# A nanobody against a Pseudomonas acyl carrier protein

The starting design was a 116-residue nanobody (VHH) modelled in complex with an acyl carrier protein from Pseudomonas.

Target sequence: MNLSRDDIATLWKKHLHVEIVTDQDNFFELGGDSIQVLHLVYELSAQYSTGMDVRLFFSNPTPAGLLAATTHSH

Starting nanobody: QVQLQESGGGLVQPGGSLRLSCAASGDVSSILFIGWYRQSPGKQRELVATILSSGSTSHVYSVKGRFTISRENAKNAWYLQMNSLKPEDTGVYYCHALLTSLELSWGQGTQVTVSS

In silico complex, binder last:
Amino acid sequence: MNLSRDDIATLWKKHLHVEIVTDQDNFFELGGDSIQVLHLVYELSAQYSTGMDVRLFFSNPTPAGLLAATTHSH
Amino acid sequence: QVQLQESGGGLVQPGGSLRLSCAASGDVSSILFIGWYRQSPGKQRELVATILSSGSTSHVYSVKGRFTISRENAKNAWYLQMNSLKPEDTGVYYCHALLTSLELSWGQGTQVTVSS
């Protein structure tokens, strides 16, 4: 299952309660925390059938970084 | 597993400063995220500041410019410098970690009381 950029923007909006998302919006600067990361991992698995490379995500915790962390992880 | 221990809390007058410390032991190399949370009486626990393993930091609006999270790698320790303290900053402050295993770890908390 391929995660699209629009899917990622939806995830940011949903979990961070923001209306506009850019590829460089930092998850934690927008108010994300550890619990929201766990919810994100769960939703990626349950709704999109994909895993997340957690270390890779934390090195660049943006929509672009999430795309990289999910396409790298199989 | 990681164990977290907070210290540095206490009673301080409005306008004063405190420095909280969080010491980690165990598998500290697995820590991805350190956060400081606080809980005031009658309120929900709330995030205050975060620092990632990359060194990137963020702070919630109510403490920006007054609180600074930092890290000392040589001691496996993280700090929350709290300046210009207000009575509304009163609460129990918790250190929190997210590990690469996706396990969460919490300290026992340290009390901060800001009162005239």

Residues are numbered sequentially along each chain, not by an antibody scheme. All structures and outcomes described here were predicted computationally, and none was measured.

The nanobody sat against a largely helical face of the target. Leu32 and Phe33 of CDR1, Leu52 of CDR2 and Leu98 of CDR3 gathered around target Phe58, while Leu102 and Leu104 of CDR3 covered target Leu38. Binder Tyr37, in the framework, and His96, in CDR3, hydrogen-bonded to target Asp33 and Ser34, respectively. Each design was made from, and compared with, the best one so far, called the baseline.

## The aromatic patch and its rim

Design 1 carried L52D, replacing a CDR2 leucine that lay against target Phe28 and Phe58. Predicted affinity was far lower, and the complex could not be modelled with confidence. A carboxylate is costly to remove from water, and two phenyl rings probably offered little in return.

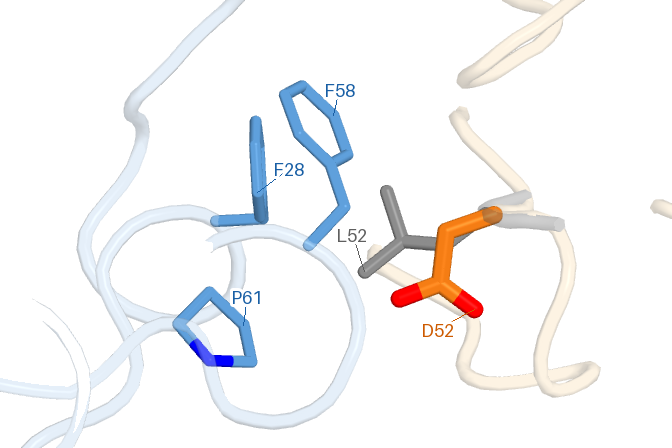
L52D laid onto the earlier pose near target Phe28, Phe58 and Pro61, with the old side chain gray, the new one orange and target residues blue. Dashes in these pictures mark polar contacts in a single prediction; the discussion ignores those that don't recur across predictions.

Design 2 combined F33I with L52N. Binder Phe33 had touched target Phe28, Asp33, Ser34 and Phe58, and Leu52 had shared the two phenylalanines. The pair came out far behind in the prediction, with no reliable pose. Losing a ring and placing an amide against a nonpolar surface could each have contributed.

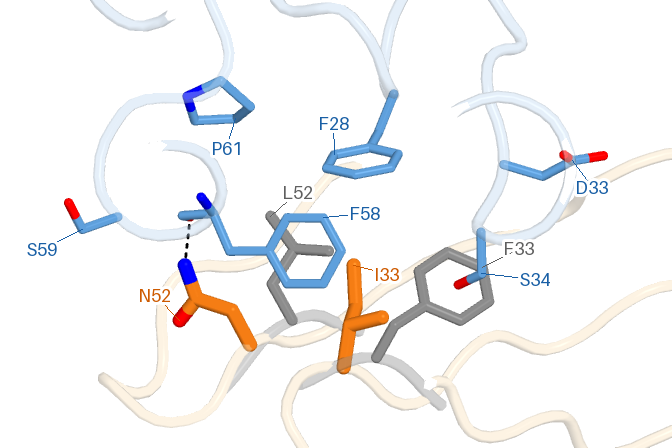
F33I and L52N with target Phe28, Asp33, Ser34 and Phe58 among the surrounding residues.

Design 3 introduced S30E in CDR1 and S58M in CDR2. Binder Ser30 had only grazed target Arg55, while Ser58 rested against target Glu29. Together the edits were expected to enhance affinity, and both entered the baseline. Glu30 formed a salt bridge with target Arg55, and Met58 kept the contact with target Glu29. The new charge pair was a plausible source of the gain, although neither edit was tested alone.

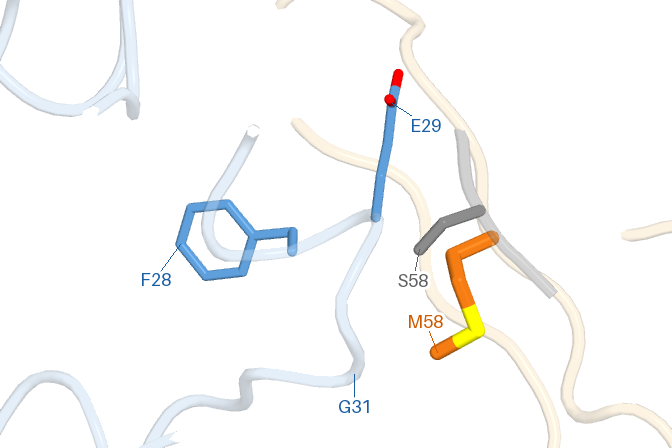
S58M beside target Phe28, Glu29 and Gly31.

## The helical face around target Val54 and Phe58

Design 4 made the single edit L32I, at a CDR1 leucine touching target Val54 and Phe58. It was expected to be a much weaker binder, and no dependable pose emerged. Isoleucine is about as hydrophobic as leucine but branches closer to the backbone, which suggested that this site was sensitive to shape.

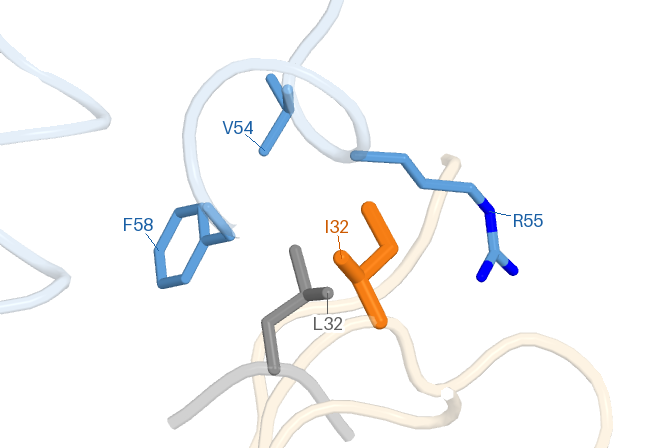
L32I with target Val54, Arg55 and Phe58.

Design 5 paired L102R and L104G in CDR3. Leu102 had covered target Leu38, Val41 and Val54, and Leu104 had also leaned on Leu38. These edits were expected to reduce affinity sharply, and the binder's placement became uncertain. One put a charge on an aliphatic surface and the other removed a side chain, so either may have undone the hydrophobic packing.

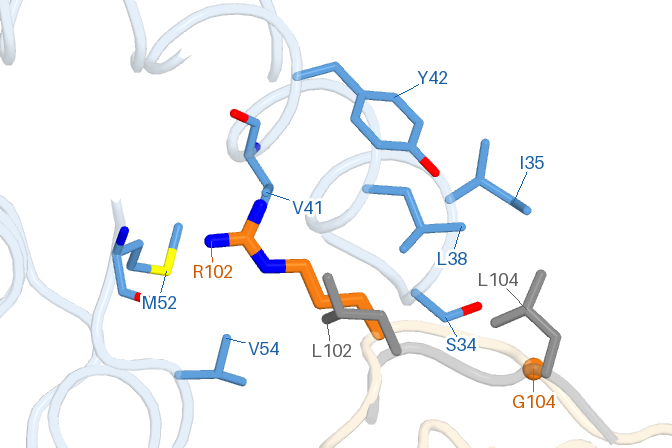
L102R and L104G laid onto the earlier pose near target residues including Leu38, Val41 and Val54.

## The surface from target Phe28 to Ser34

In design 6, F33Y added a hydroxyl to the CDR1 ring that met target Phe28, Asp33, Ser34 and Phe58. Predicted affinity was higher, and Tyr33 was carried forward. It touched the same residues as before. A hydroxyl might suit the polar edge formed by target Asp33 and Ser34, but no new hydrogen bond appeared to explain the gain.

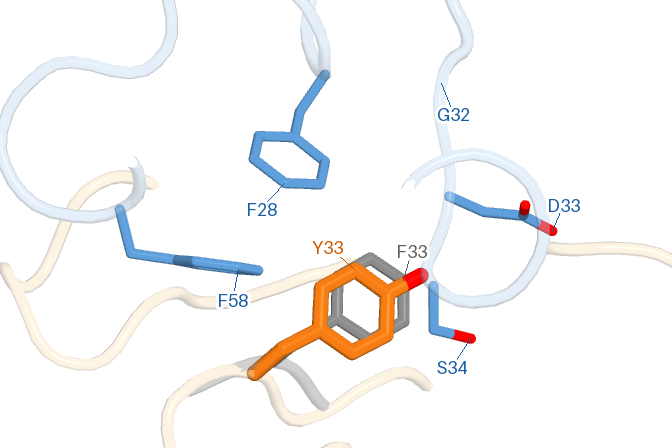
F33Y among target Phe28, Gly32, Asp33, Ser34 and Phe58.

Design 7 joined S29P in CDR1 to L52F in CDR2. Binder Ser29 had brushed target Arg55, and Leu52 had lain against target Phe28 and Phe58. The design fell far behind the baseline in the prediction and lacked a trustworthy pose. The ring may have been too bulky for its site, or the proline may have distorted CDR1.

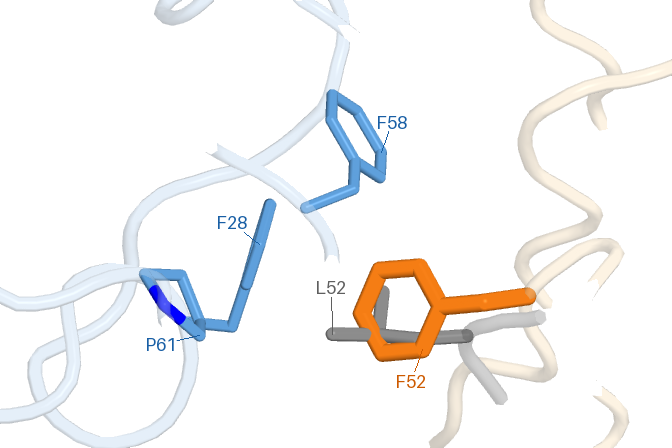
L52F near target Phe28, Phe58 and Pro61.

Design 8 contained M58N and L98I. In the baseline model, binder Met58 made only glancing contact with target Phe28 and Glu29, while Leu98 of CDR3 sat against target Ser34, Val37 and Phe58. The result was expected to be a weaker binder. Asn58 lay against both of methionine's neighbours and hydrogen-bonded to the backbone of target Phe28, while Ile98 traded target Val37 for Leu38. The altered fit at position 98 may have outweighed the new bond, but the two effects were not separated.

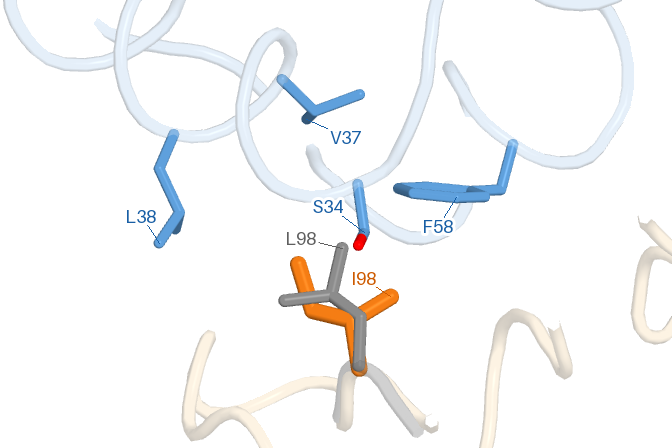
L98I with target Ser34, Val37, Leu38 and Phe58.

Design 9 carried Y33I alone, removing the ring that spanned target Phe28, Asp33, Ser34 and Phe58. Predicted affinity was much lower. Ile33 still reached both phenylalanines but lost target Asp33 and Ser34, although binder Leu98 gained a contact with target Leu38. A short, branched side chain apparently could not cover the same surface as a flat ring.

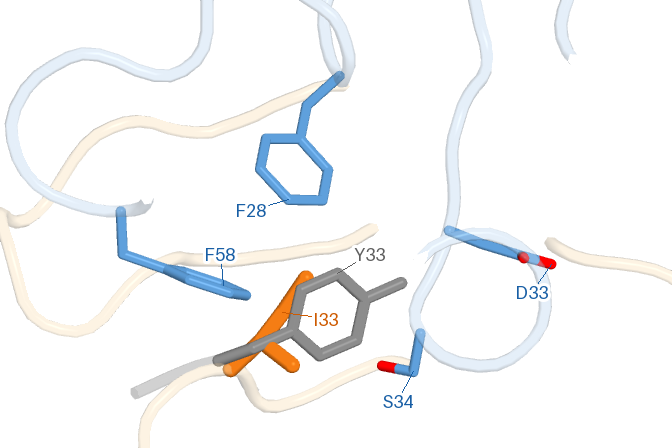
Y33I with target Phe28, Asp33, Ser34 and Phe58.

## The flanks of target Phe58

Design 10 combined Y33I with L102F. Binder Tyr33 had bridged target Phe28, Asp33, Ser34 and Phe58, and Leu102 had met target Leu38, Val41 and Val54. This design came out far behind in the prediction, without a convincing pose. Given design 9, the missing tyrosine was probably enough to account for the drop.

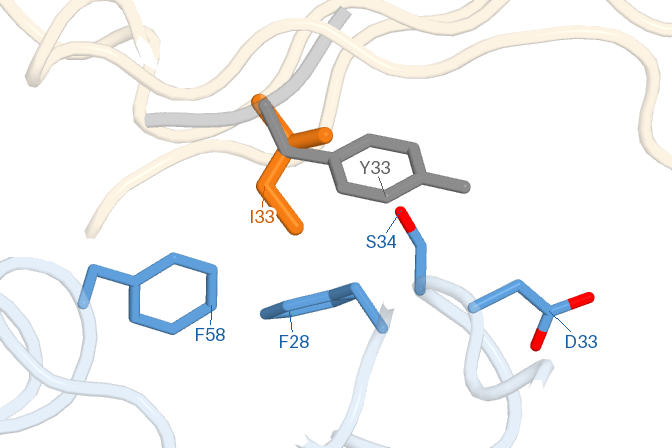
Y33I in design 10, shown with target Phe28, Asp33, Ser34 and Phe58.

Design 11 isolated L102F, again replacing the leucine over target Leu38, Val41 and Val54. Predicted affinity was essentially unchanged, and the baseline was kept. Phe102 touched the same residues. Elsewhere, the backbone of binder Ser29 hydrogen-bonded to target Arg55 and binder Thr100 reached target Val54, while the bond from binder Tyr37 to target Asp33 disappeared. This patch seemed to have room for a larger nonpolar group without rewarding it.

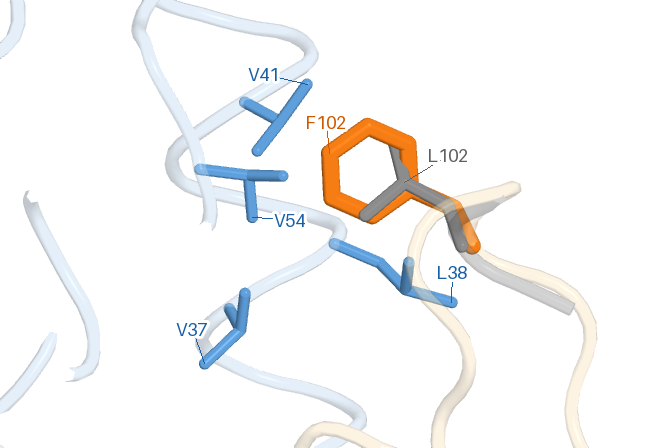
L102F over target Val37, Leu38, Val41 and Val54.

Design 12 brought together L32K and L104F. Binder Leu32 had contacted target Val54, Arg55 and Phe58, and Leu104 had contacted target Leu38. The edits were expected to reduce affinity greatly, and the pose was left unresolved. Lysine would have put a positive charge on a nonpolar surface beside target Arg55, a likely liability, though the ring at position 104 might also have fitted poorly.

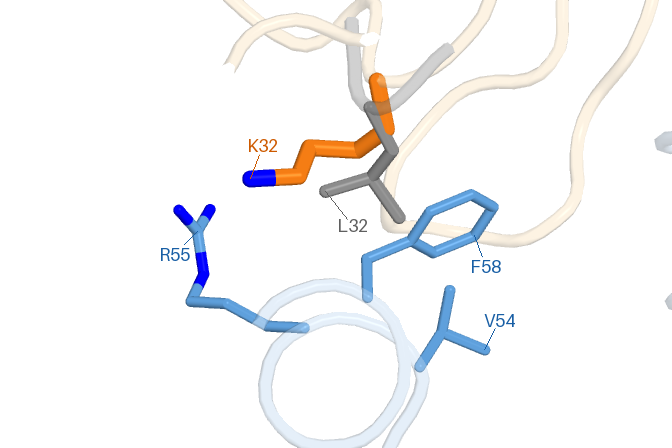
L32K beside target Val54, Arg55 and Phe58.

## CDR2 and the surface around target Phe28

Design 13 made the edit L52Y, where the leucine touched target Phe28 and Phe58. It was expected to be a far weaker binder, and no credible arrangement of the complex was found. Together with design 7, this suggested that the site had too little room for a ring, despite its aromatic lining.

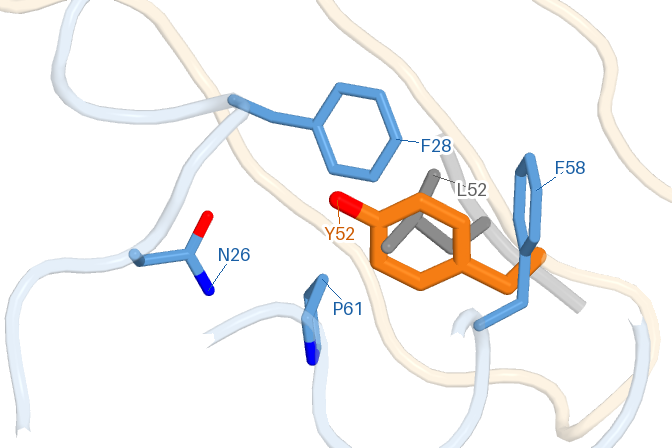
L52Y near target Asn26, Phe28, Phe58 and Pro61.

Design 14 paired L52I with T100S. Binder Leu52 had rested on target Phe28 and Phe58, and Thr100 of CDR3 on target Arg55. It came out ahead in the prediction, and both edits joined the baseline. Ile52 retained both phenylalanines, while Ser100 stayed against target Arg55 and added a hydrogen bond to it. Binder Met58 settled against target Glu29, and binder Tyr37 lost its bond to target Asp33. The gain could have come from the new bond, a closer aliphatic fit, or both.

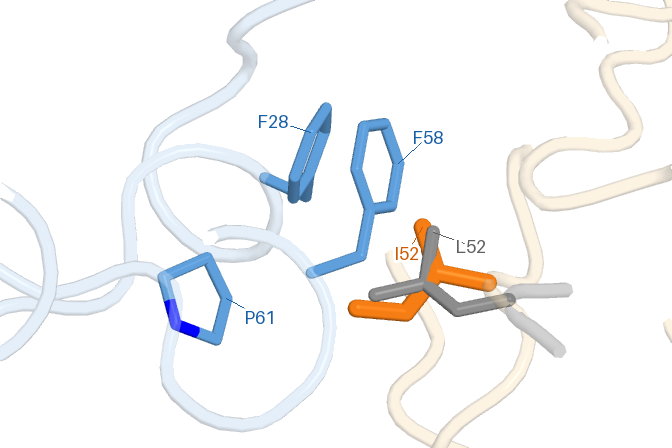
L52I with target Phe28, Phe58 and Pro61.

Design 15 combined the reversion I52L with S56I, both in CDR2. Ile52 had touched target Phe28 and Phe58, while Ser56 had lain against target Glu29 and hydrogen-bonded to it. Predicted affinity was lower. Leu52 kept both aromatic contacts, but Ile56 lost target Glu29 and only skimmed target Asn26. Removing the hydroxyl partner of a carboxylate was a likely cost, though the reversion may have contributed.

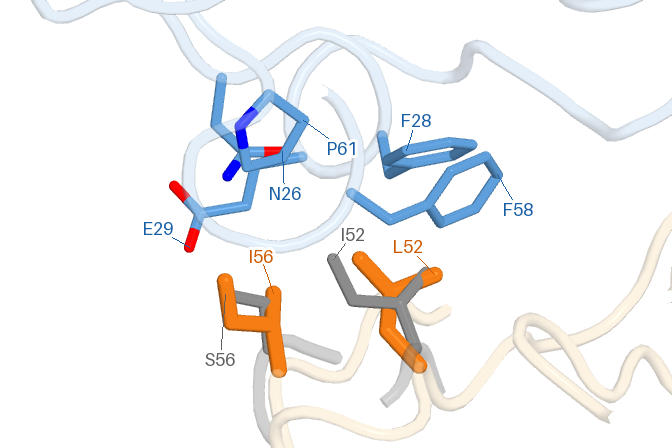
I52L and S56I with target Asn26, Phe28, Glu29, Phe58 and Pro61.

Design 16 carried Y33Q and T50W. Binder Tyr33 had covered target Phe28, Asp33, Ser34 and Phe58, whereas Thr50 of CDR2 scarcely reached target Phe28. The combination was expected to reduce affinity severely and yielded no well-supported pose. Glutamine lacked the ring found at position 33 in every baseline, and tryptophan may have crowded the neighbouring space.

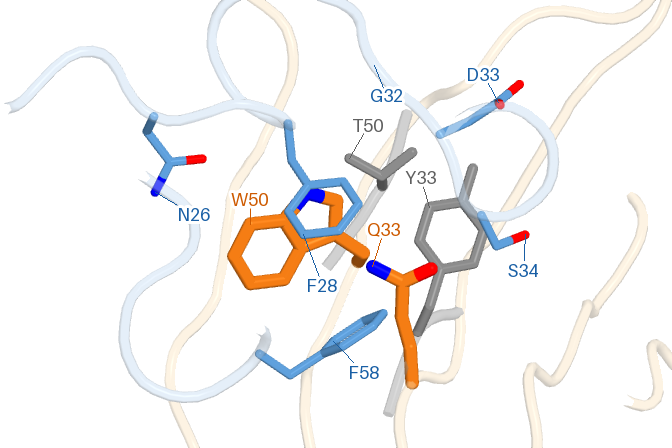
Y33Q and T50W near target residues including Phe28, Asp33, Ser34 and Phe58.

Design 17 introduced T50L and S53A in CDR2, where Thr50 and Ser53 had made marginal contact with target Phe28 and Phe58, respectively. It came out about level in the prediction, and neither edit was kept. Leu50 pressed against target Phe28, Ala53 had no consistent partner, and binder Tyr33 gained a hydrogen bond to the backbone of target Ser34. These changes may have been minor or may have offset one another.

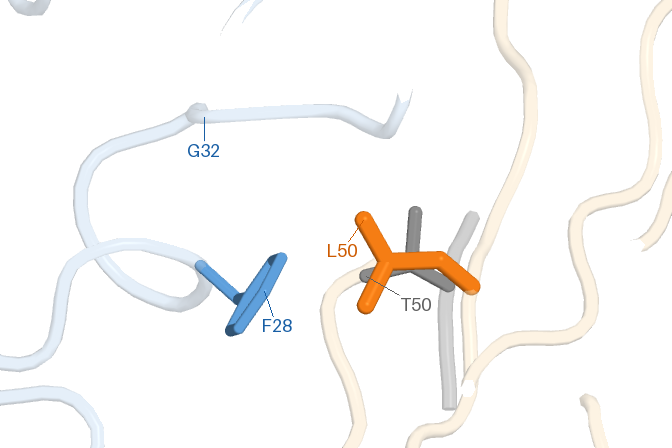
T50L beside target Phe28 and Gly32.

## The resulting complex

The best design overall was design 14, which carried S30E, F33Y, L52I, S58M and T100S. Its predicted affinity was far higher than that of the starting design, and its interface was modelled with moderate confidence.

Final nanobody: QVQLQESGGGLVQPGGSLRLSCAASGDVSEILYIGWYRQSPGKQRELVATIISSGSTMHVYSVKGRFTISRENAKNAWYLQMNSLKPEDTGVYYCHALLSSLELSWGQGTQVTVSS

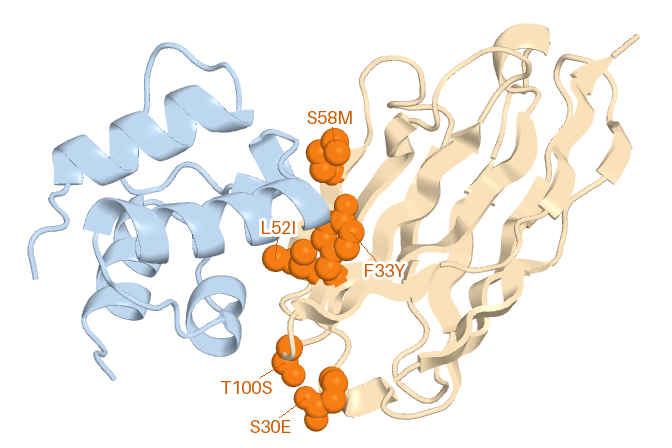
The whole final complex, with the target pale blue, the binder pale orange and side chains that differ from the start as orange spheres.

## What the target wants from a binder

The predictions favored a closely fitted hydrophobic core around target Phe28 and Phe58. That meant an aromatic ring at binder position 33, preferably tyrosine, leucine at position 32, and a medium-sized aliphatic residue, isoleucine or leucine, at position 52. In CDR3, the favored designs kept Leu98 against target Ser34, Val37 and Phe58, and nonpolar side chains at positions 102 and 104 over the target Leu38 patch. Leucine and phenylalanine served about equally at 102.

Around this core, the predictions favored matched polar partners: binder Glu30 and Ser100 for target Arg55, and binder Ser56 for target Glu29, with binder Met58 lying alongside. The evidence for these came from paired edits and was less direct. Binder His96 retained its hydrogen bond to target Ser34, but was never varied.

The predictions argued against charges on the nonpolar patches, rings or small polar groups at binder position 52, loss of the ring at 33, and even the seemingly conservative isoleucine at 32. Added hydrogen bonds did not by themselves ensure higher predicted affinity.